Designing a minibinder against a Gp49 family protein

The target is a Gp49 family protein from Bacteroidales.

Target sequence: MITVTKEDVLANMQDVIVRTVMEFDKPCTYVTVRMKNGFTLRESTTCVDPANYSEEIGKEICLRKIEDKVWFLLGYALQDKHPINQTFKDRLINEQQDLAEKLSKLCAFVDTPKFEEVVKDEHQRDLLLQQREHMGEYLNILNQRIEVLK

Starting binder sequence: MSIFEKLAQIETKNPQKVGKAIAKGLGVSEKLQKMSLKELGNKLAAYPDLKEKDEIKVYNQLRAEGLGDVL

Folding the sequences together gives this model.
């Protein structure tokens, strides 16, 4: 079943910063969460009477607000991976474009001195060169398939 | 009167159990249970970001644990 779960949401809320900041002589709780992909979310809260301020209460209120946003973002991300209105032709064109971009980056990398500087293992270098060859063959096939659909 | 103001004013034989239910209903840390029920209720009542939906969650949690009669 393709769905967002509570476990997915909590796994995206593991990196937390909590701060109390004095603003207009009142304490305010600020919470920042970093999701797995590096995207950050922020929330804040304060109480009416500073004598009742609690960073722990403020933290939990903020985390609940952030949790709602994480649910929303993960729902969007899941739908983005499974677009409803994408045709077979659209998927094929997207696949070709993605492969072409990746191949272009690989070709650029292997044609520089950085290739041997970064990839120190000879076997890995050989595998990357083979990968370039196979990606080129695959791209050629995708181009031909797209041409048939025109 | 919010549920948090009401909870700050109750007398119960099970204040620790009520505090745990409040924390569980709000999805907050059990560390807040180091406070008395009166203190917890008063502090929660002071946060405008706790809305009617949050009060409903606490009420539902209290009922689920057999504590609904404290209100």
């Amino acid at each position: 079943m393709i769905t967002v779960t509570k476990e997915d949401v909590l796994a995206n809320m593991q990196d937390v910063i909590v701060r109390t900041v004095m603003e207009f002589d009142k304490p305010c709780t600020y919470v920042t969460v970093r999701m797995k992909n590096g995207f950050t979310l922020r929330e804040s809260t304060t109480c009416v009477d500073p004598a009742n301020y609690s960073e722990e209460i403020g933290k939990e209120i903020c985390l609940r607000k952030i949790e709602d946003k994480v649910w929303f973002l993960l729902g969007y991300a899941l739908q983005d991976k499974h677009p409803i209105n994408q045709t077979f032709k659209d998927r094929l064109i997207n696949e070709q474009q993605d492969l072409a971009e990746k191949l272009s980056k690989l070709c650029a990398f292997v044609d520089t001195p950085k290739f041997e500087e970064v990839v120190k293992d000879e076997h890995q270098r050989d595998l990357l060169l083979q990968q370039r060859e196979h990606m080129g063959e695959y791209l050629n096939i995708l181009n031909q398939r797209i041409e048939v659909l025109k | 009167m919010s549920i948090f103001e009401k909870l700050a004013q109750i007398e119960t034989k099970n204040p620790q159990k009520v505090g745990k239910a409040i924390a569980k209903g709000l999805g907050v840390s059990e560390k807040l249970q180091k406070m008395s029920l009166k203190e917890l209720g008063n502090k929660l009542a002071a946060y405008p970001d706790l809305k009617e939906k949050d009060e409903i969650k606490v009420y539902n949690q209290l009922r689920a644990e057999g504590l609904g009669d404290v209100l």

Every structure described here, and every gain, loss or lack of change, is a computational estimate rather than a measurement.

Round 1. What does K43→L do to a binder lysine in helix 4 that rests against target N52 and I57? Result: The replacement is predicted to destabilize the complex, so the starting design remains the parent sequence, the one on which new variants are built. No reliable binding arrangement emerges, which leaves the cause uncertain.

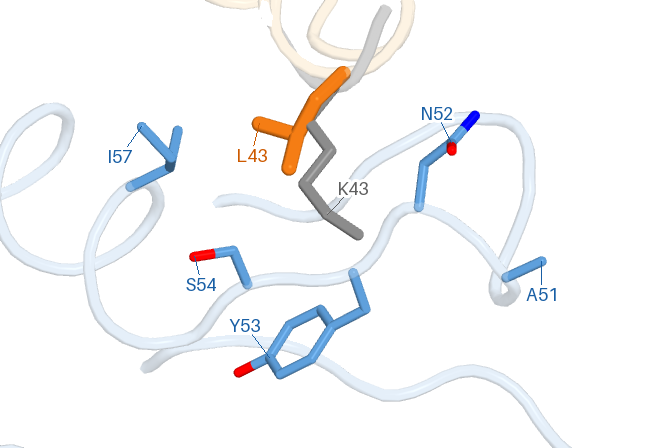
K43→L near target N52 and I57, with the old side chain in gray, the new one in orange and target residues in blue. Each close-up shows one of several predicted models, with close polar atoms joined by dashes; only those that persist from model to model count as bonds in the text.

Round 2. What happens when V28→I, L44→P and K53→I are made together? Binder V28 touches target E60, binder L44 touches target I57, and binder K53 forms a salt bridge with target D68. Result: The trio is predicted to destabilize the complex severely and is dropped. The binder cannot be placed with confidence. Proline may disrupt helix 4, but its effect cannot be separated from the others.

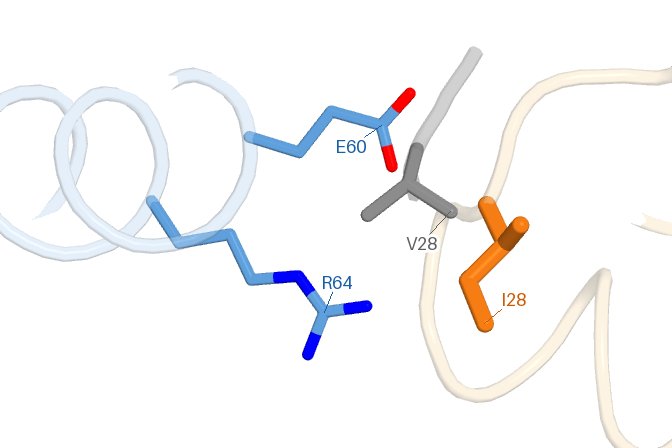
V28→I with target E60 and R64.

Round 3. How does D49→Q affect a binder loop residue that hydrogen-bonds to target T45 and pairs with the charge of target K65? Result: Glutamine is predicted to destabilize the complex, and aspartate stays. There is no dependable model of the new contacts, though a neutral amide cannot form the salt bridge, which may account for the loss.

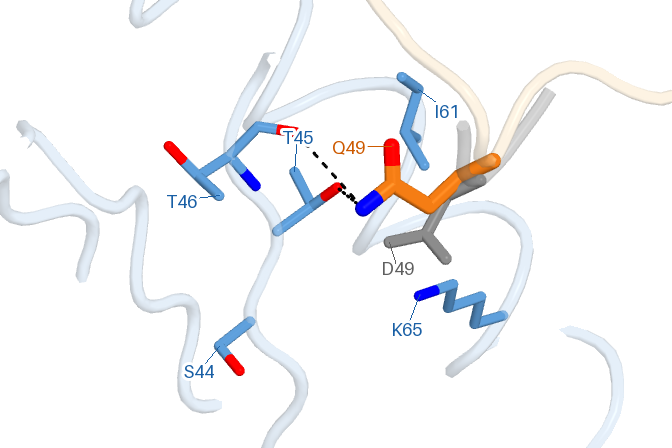
Binder D49→Q near target T45, I61 and K65.

Round 4. What comes of combining V28→K, L50→I and D54→E? Binder V28 and L50, both in loops, lean on target E60 and I61 respectively, while binder D54 in helix 5 forms a salt bridge with target R64. Result: Predicted stability is about the same, and the parent sequence is retained. Binder I50 still meets target I61 and binder E54 keeps the bridge, but binder K28 finds no lasting partner. Other contacts with target R64 come and go, so gains and losses may cancel.

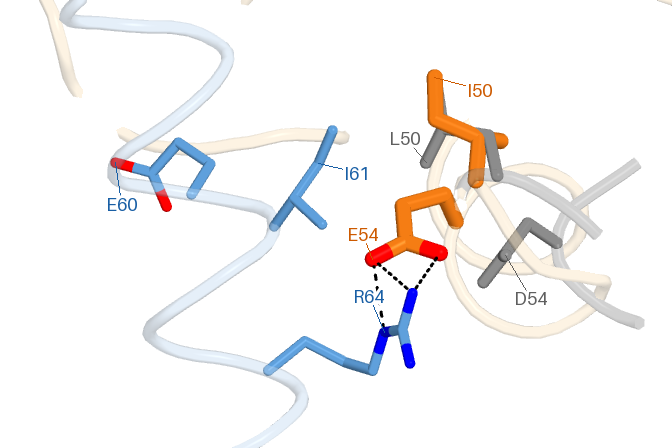
D54→E and L50→I with target E60, I61 and R64.

Round 5. What does A46→D do in helix 4? The binder's alanine touches target N52 and shares a backbone hydrogen bond with target V48. Result: Aspartate is predicted to stabilize the complex and joins the parent sequence. It keeps the backbone link, fits against target C47, V48 and N52, and adds hydrogen bonds to target N52 and the backbone of target V48 and D49. A short carboxylate is well suited to accepting bonds from a loop's exposed NH groups, which probably explains the gain.

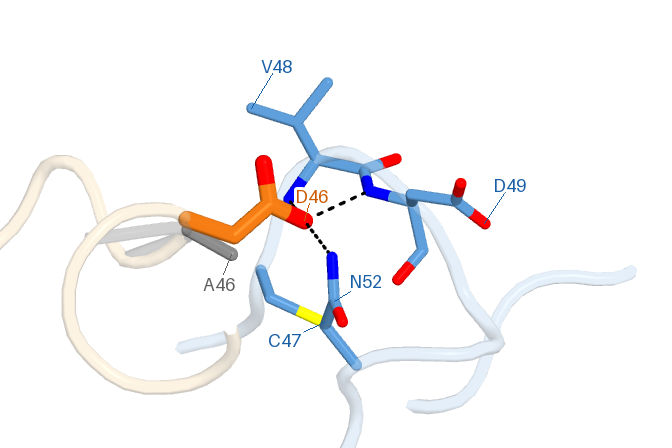
A46→D with target C47, V48, D49 and N52.

Round 6. How does Y47→W play out in the adjoining binder loop? The tyrosine lies against target T45, T46, C47, I57 and I61 and hydrogen-bonds to the backbone of target S54. Result: The prediction is essentially neutral, so tyrosine stays. Tryptophan keeps those packing partners, extends over target Y53, S54 and G58, and bonds to the backbone of target N52 instead. Binder D46 loses touch with target C47. The site seems to accept either aromatic ring without rewarding the larger one.

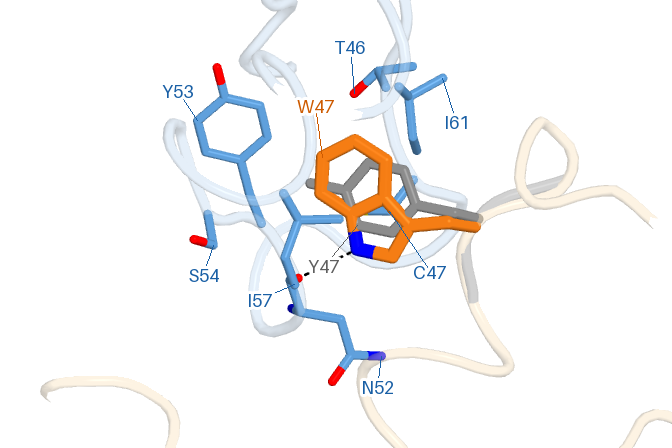
Y47→W among target T46, C47, N52, S54, I57 and I61.

Round 7. What is the joint effect of K31→R, M35→L and D46→I? Binder K31 and M35 only graze target E56 and S54 respectively, while binder D46 hydrogen-bonds to target V48, D49 and N52. Result: This set is predicted to destabilize the complex greatly and is discarded. It yields no trustworthy bound structure. Isoleucine cannot make aspartate's side-chain hydrogen bonds, a plausible cause, although the other replacements may contribute.

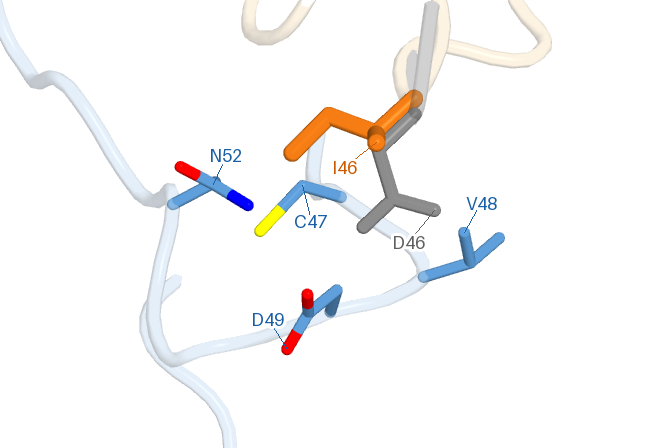
D46→I beside target C47, V48, D49 and N52.

Round 8. What follows from L44→V, D46→G and D54→E? In the parent sequence, L44 contacts target I57, D46 bonds to the target loop around V48, and D54 pairs with target R64. Result: A large destabilization is predicted, and none of the three is kept. Binder V44 hardly reaches target I57, and binder G46 retains only the backbone bond to target V48. Binder E54 preserves its salt bridge, so the two shortened residues are the likelier causes.

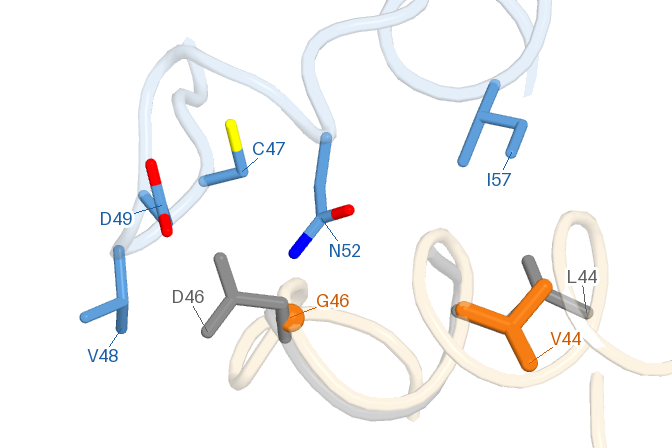
D46→G and L44→V with target C47, V48, D49, N52 and I57.

Round 9. How does the binder respond to L32→H, K43→Q and Y47→D? Its L32, in helix 3, touches target E56 and I57. Its K43 meets target N52 and bonds to the backbone of target A51, and its Y47 spans target T45 to C47, I57 and I61. Result: The combination is predicted to destabilize the complex sharply and is set aside. The new contacts cannot be modelled reliably. Putting a small charged group where a ring covered two isoleucines is probably costly, but this round does not isolate that change.

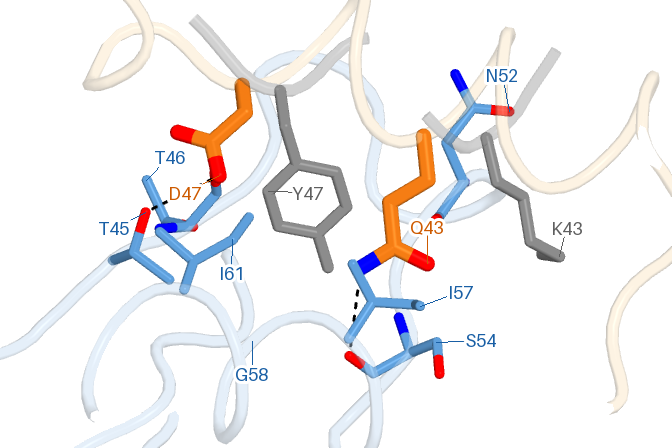
Y47→D and K43→Q near target T45, T46, N52, S54, I57 and I61.

Round 10. What does L26→Y do in helix 2, where the binder's leucine hydrogen-bonds through its backbone to target R64? Result: Tyrosine is predicted to destabilize the complex, so leucine remains. The backbone bond survives, the ring settles against target E60, I61 and R64, and binder G25 and S29 gain hydrogen bonds. These added contacts do not explain the outcome.

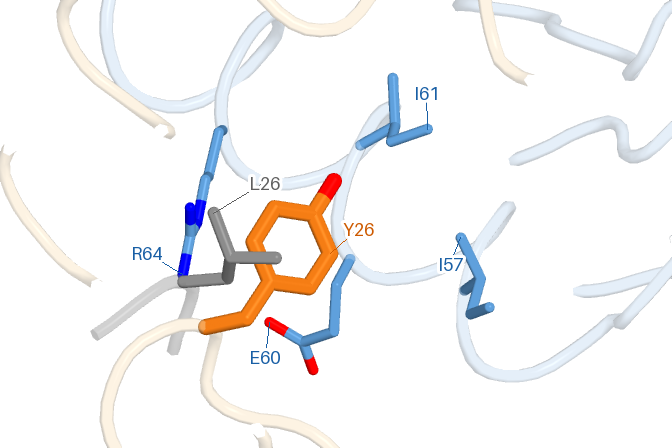
L26→Y with target I57, E60, I61 and R64.

Round 11. How does D46→S compare with the binder aspartate that nestles against target C47, V48 and N52 and hydrogen-bonds along that loop? Result: The complex is predicted to be destabilized, and aspartate is retained. Serine still bonds to the backbone of target V48 and D49, but loses the hydrogen bond to target N52 and the packing against target C47 and V48. Its small, neutral hydroxyl apparently does only part of the carboxylate's job.

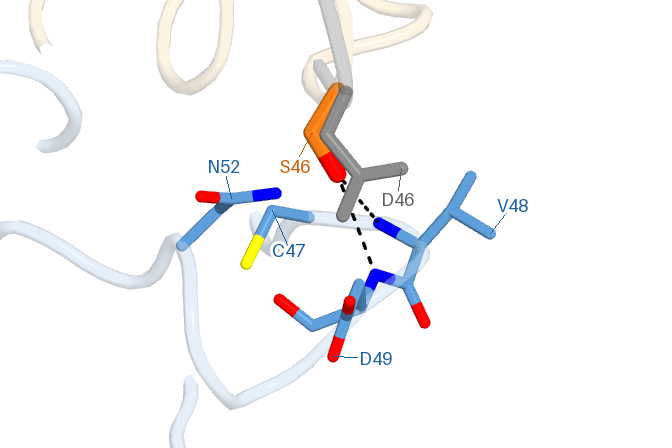
D46→S next to target C47, V48, D49 and N52.

Round 12. What does K51→G do at a binder loop position with no consistent target contact? Result: Glycine is predicted to stabilize the complex and enters the parent sequence alongside D46. It has no steady partner either, although binder L32 now reaches target E60. Direct contacts do not account for the gain. Glycine permits unusual backbone angles and may let the loop sit more comfortably.

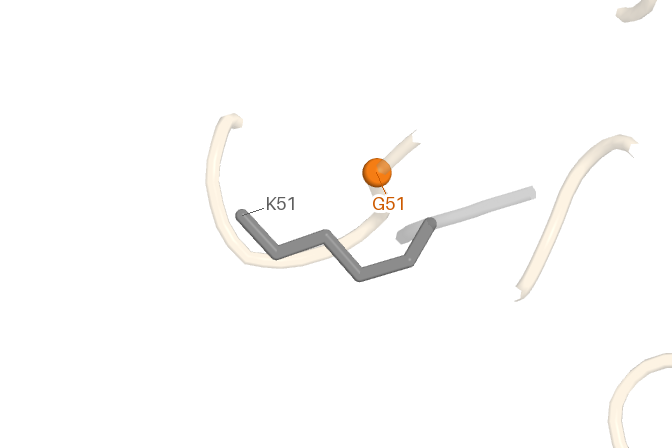
K51→G, with no target residue near enough to be drawn.

Round 13. What is the effect of P48→N, at a binder loop proline that sits against target V48? Result: The replacement is predicted to destabilize the complex and is not adopted. Asparagine only brushes target V48, and binder L26 loses its backbone bond to target R64. Proline probably offers both a nonpolar surface for the valine and a stiffer loop.

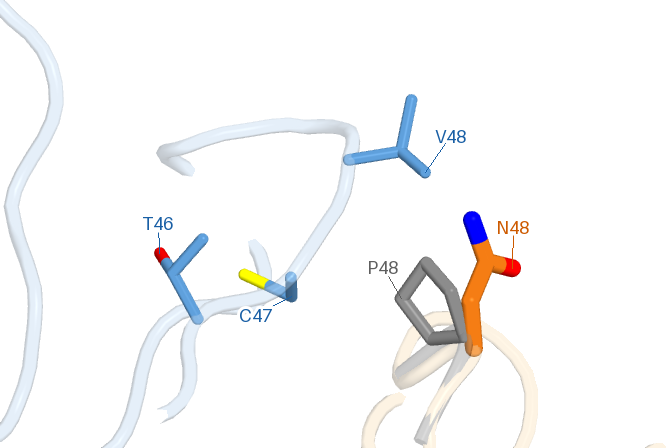
P48→N with target T46, C47 and V48.

Round 14. What happens with D46→E, which lengthens the binder side chain bonded to target V48, D49 and N52? Result: Glutamate is predicted to destabilize the complex, leaving the parent sequence as it is. The backbone link holds and the side chain still bonds to the backbone of target D49, but its bonds to target V48 and N52 disappear. Binder K43 also releases target A51. The charge is the same, so the extra carbon probably moves the carboxylate out of position.

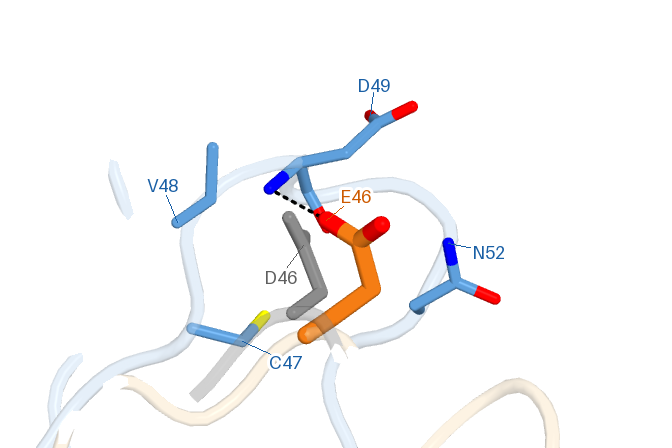
D46→E alongside target C47, V48, D49 and N52.

Round 15. How does D54→W affect the spot where the binder's helix 5 forms a salt bridge with target R64? Result: Destabilization is predicted, and aspartate stays. Tryptophan lies against the arginine but cannot pair with its charge. A salt bridge gained between binder K53 and target D68 apparently does not compensate, suggesting that an acid suits this position better than a large ring.

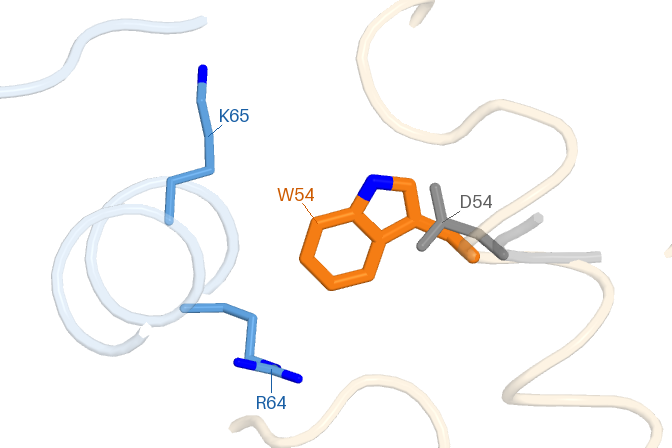
D54→W with target R64 and K65.

Round 16. What does L26→Y do now that the parent sequence carries G51? The binder's leucine still makes its backbone hydrogen bond to target R64. Result: Tyrosine is again predicted to destabilize the complex and is left out. It touches target E60 and I61, but this time the backbone bond is lost, and binder S29 and L32 part from target E60. The bulky ring may fit poorly here, although its earlier setback came without these losses.

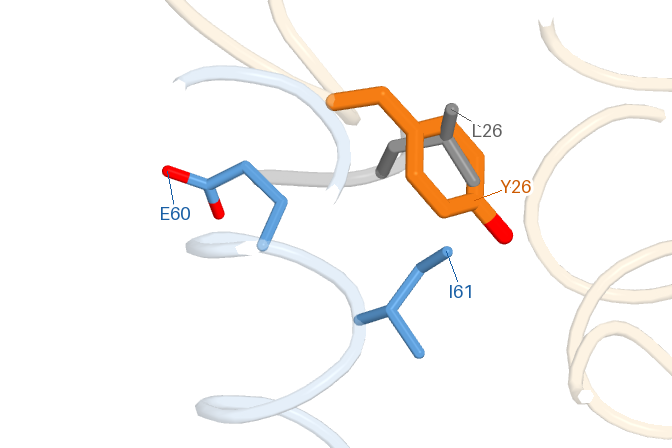
L26→Y near target E60 and I61, with the old binder overlaid on the new pose.

Round 17. What changes with K43→T? The binder's lysine runs along target N52 and I57 and hydrogen-bonds to the backbone of target A51. Result: Threonine is predicted to destabilize the complex, so lysine is kept. Of those contacts, only the one with target N52 remains, and contacts shift at binder L26, S29 and D49. Together with the leucine variant, this suggests that the position needs both length and a polar tip.

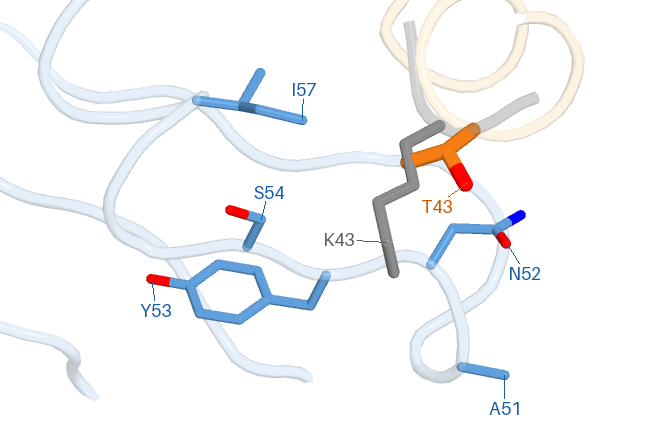
K43→T with target A51, N52, Y53, S54 and I57.

Round 18. How does D46→M fare where the binder's aspartate both touches and hydrogen-bonds to the target loop from C47 to N52? Result: Methionine is predicted to destabilize the complex and is not carried forward. It covers target C47, V48, D49 and N52 and keeps the backbone link, but the side-chain hydrogen bonds vanish, as does the bond from binder K43 to target A51. Nonpolar packing seems a poor substitute on this loop.

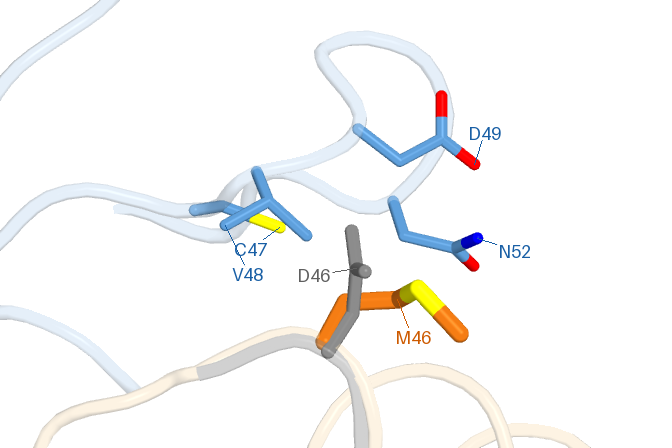
D46→M near target C47, V48, D49 and N52.

Round 19. What do Q33→A, N42→K and K43→R do together? Binder Q33 in helix 3 has no regular partner, binder N42 in helix 4 skims target N52, and binder K43 contacts target N52, I57 and the backbone of A51. Result: The three are predicted to stabilize the complex and all enter the parent sequence. Binder A33 still lacks a partner, while binder K42 rests on target N52. Binder R43 keeps the lysine's packing and bonds to the backbone of target Y53 instead. Two long side chains may enclose this loop more fully, but no single replacement can be credited.

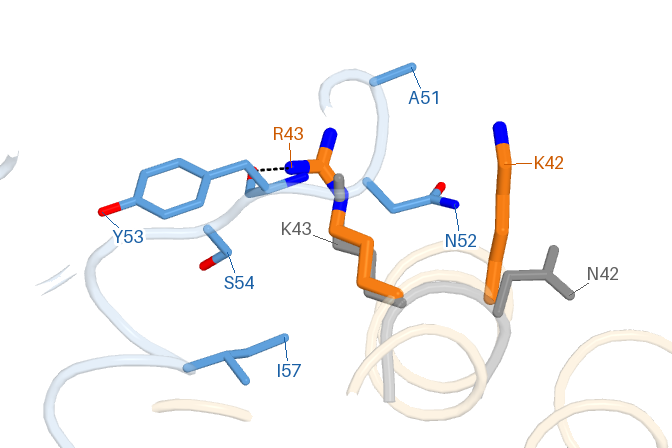
K43→R and N42→K with target A51, N52, Y53, S54 and I57.

The best design overall carries Q33→A, N42→K, K43→R, A46→D and K51→G. It is predicted to form a far more stable complex than the starting design, and its interface is modelled with confidence.

Final binder sequence: MSIFEKLAQIETKNPQKVGKAIAKGLGVSEKLAKMSLKELGKRLADYPDLGEKDEIKVYNQLRAEGLGDVL

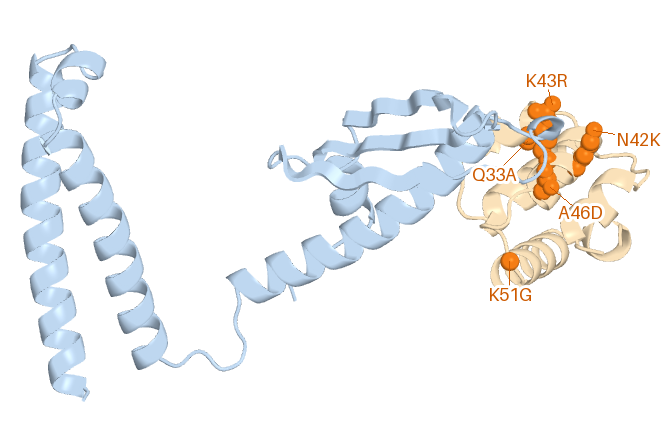
The whole final complex, with the target in pale blue, the binder in pale orange and side chains that differ from the start as orange spheres.

So what does this target want from a binder? Along the target loop from C47 to Y53, the predictions favor precisely placed hydrogen bonds. The clearest case is aspartate at binder position 46, which outperforms alanine, serine, glutamate and methionine in single replacements. Binder position 43 favors a long, positively charged side chain that can reach the loop's backbone, and the best design pairs arginine there with lysine at 42.

In the binder loop after helix 4, the predictions favor tyrosine or tryptophan at 47 to cover target I57 and I61, proline at 48 against target V48, and aspartate at 49 for target T45 and K65. Glycine is preferred to lysine at 51, apparently for indirect reasons. Along the target helix, nonpolar binder residues L32, M35 and L44 meet target I57, binder L50 meets target I61, and an acid at binder position 54 pairs with target R64.

The predictions argue against tyrosine at binder position 26, leucine or threonine at 43, asparagine at 48, and removing the negative charge at 49 or 54. Proline or valine at 44, isoleucine or glycine at 46 and aspartate at 47 also look risky, though they appear only in combinations. Across the interface, the predictions favor matching reach, charge and hydrogen bonding over simply adding bulk.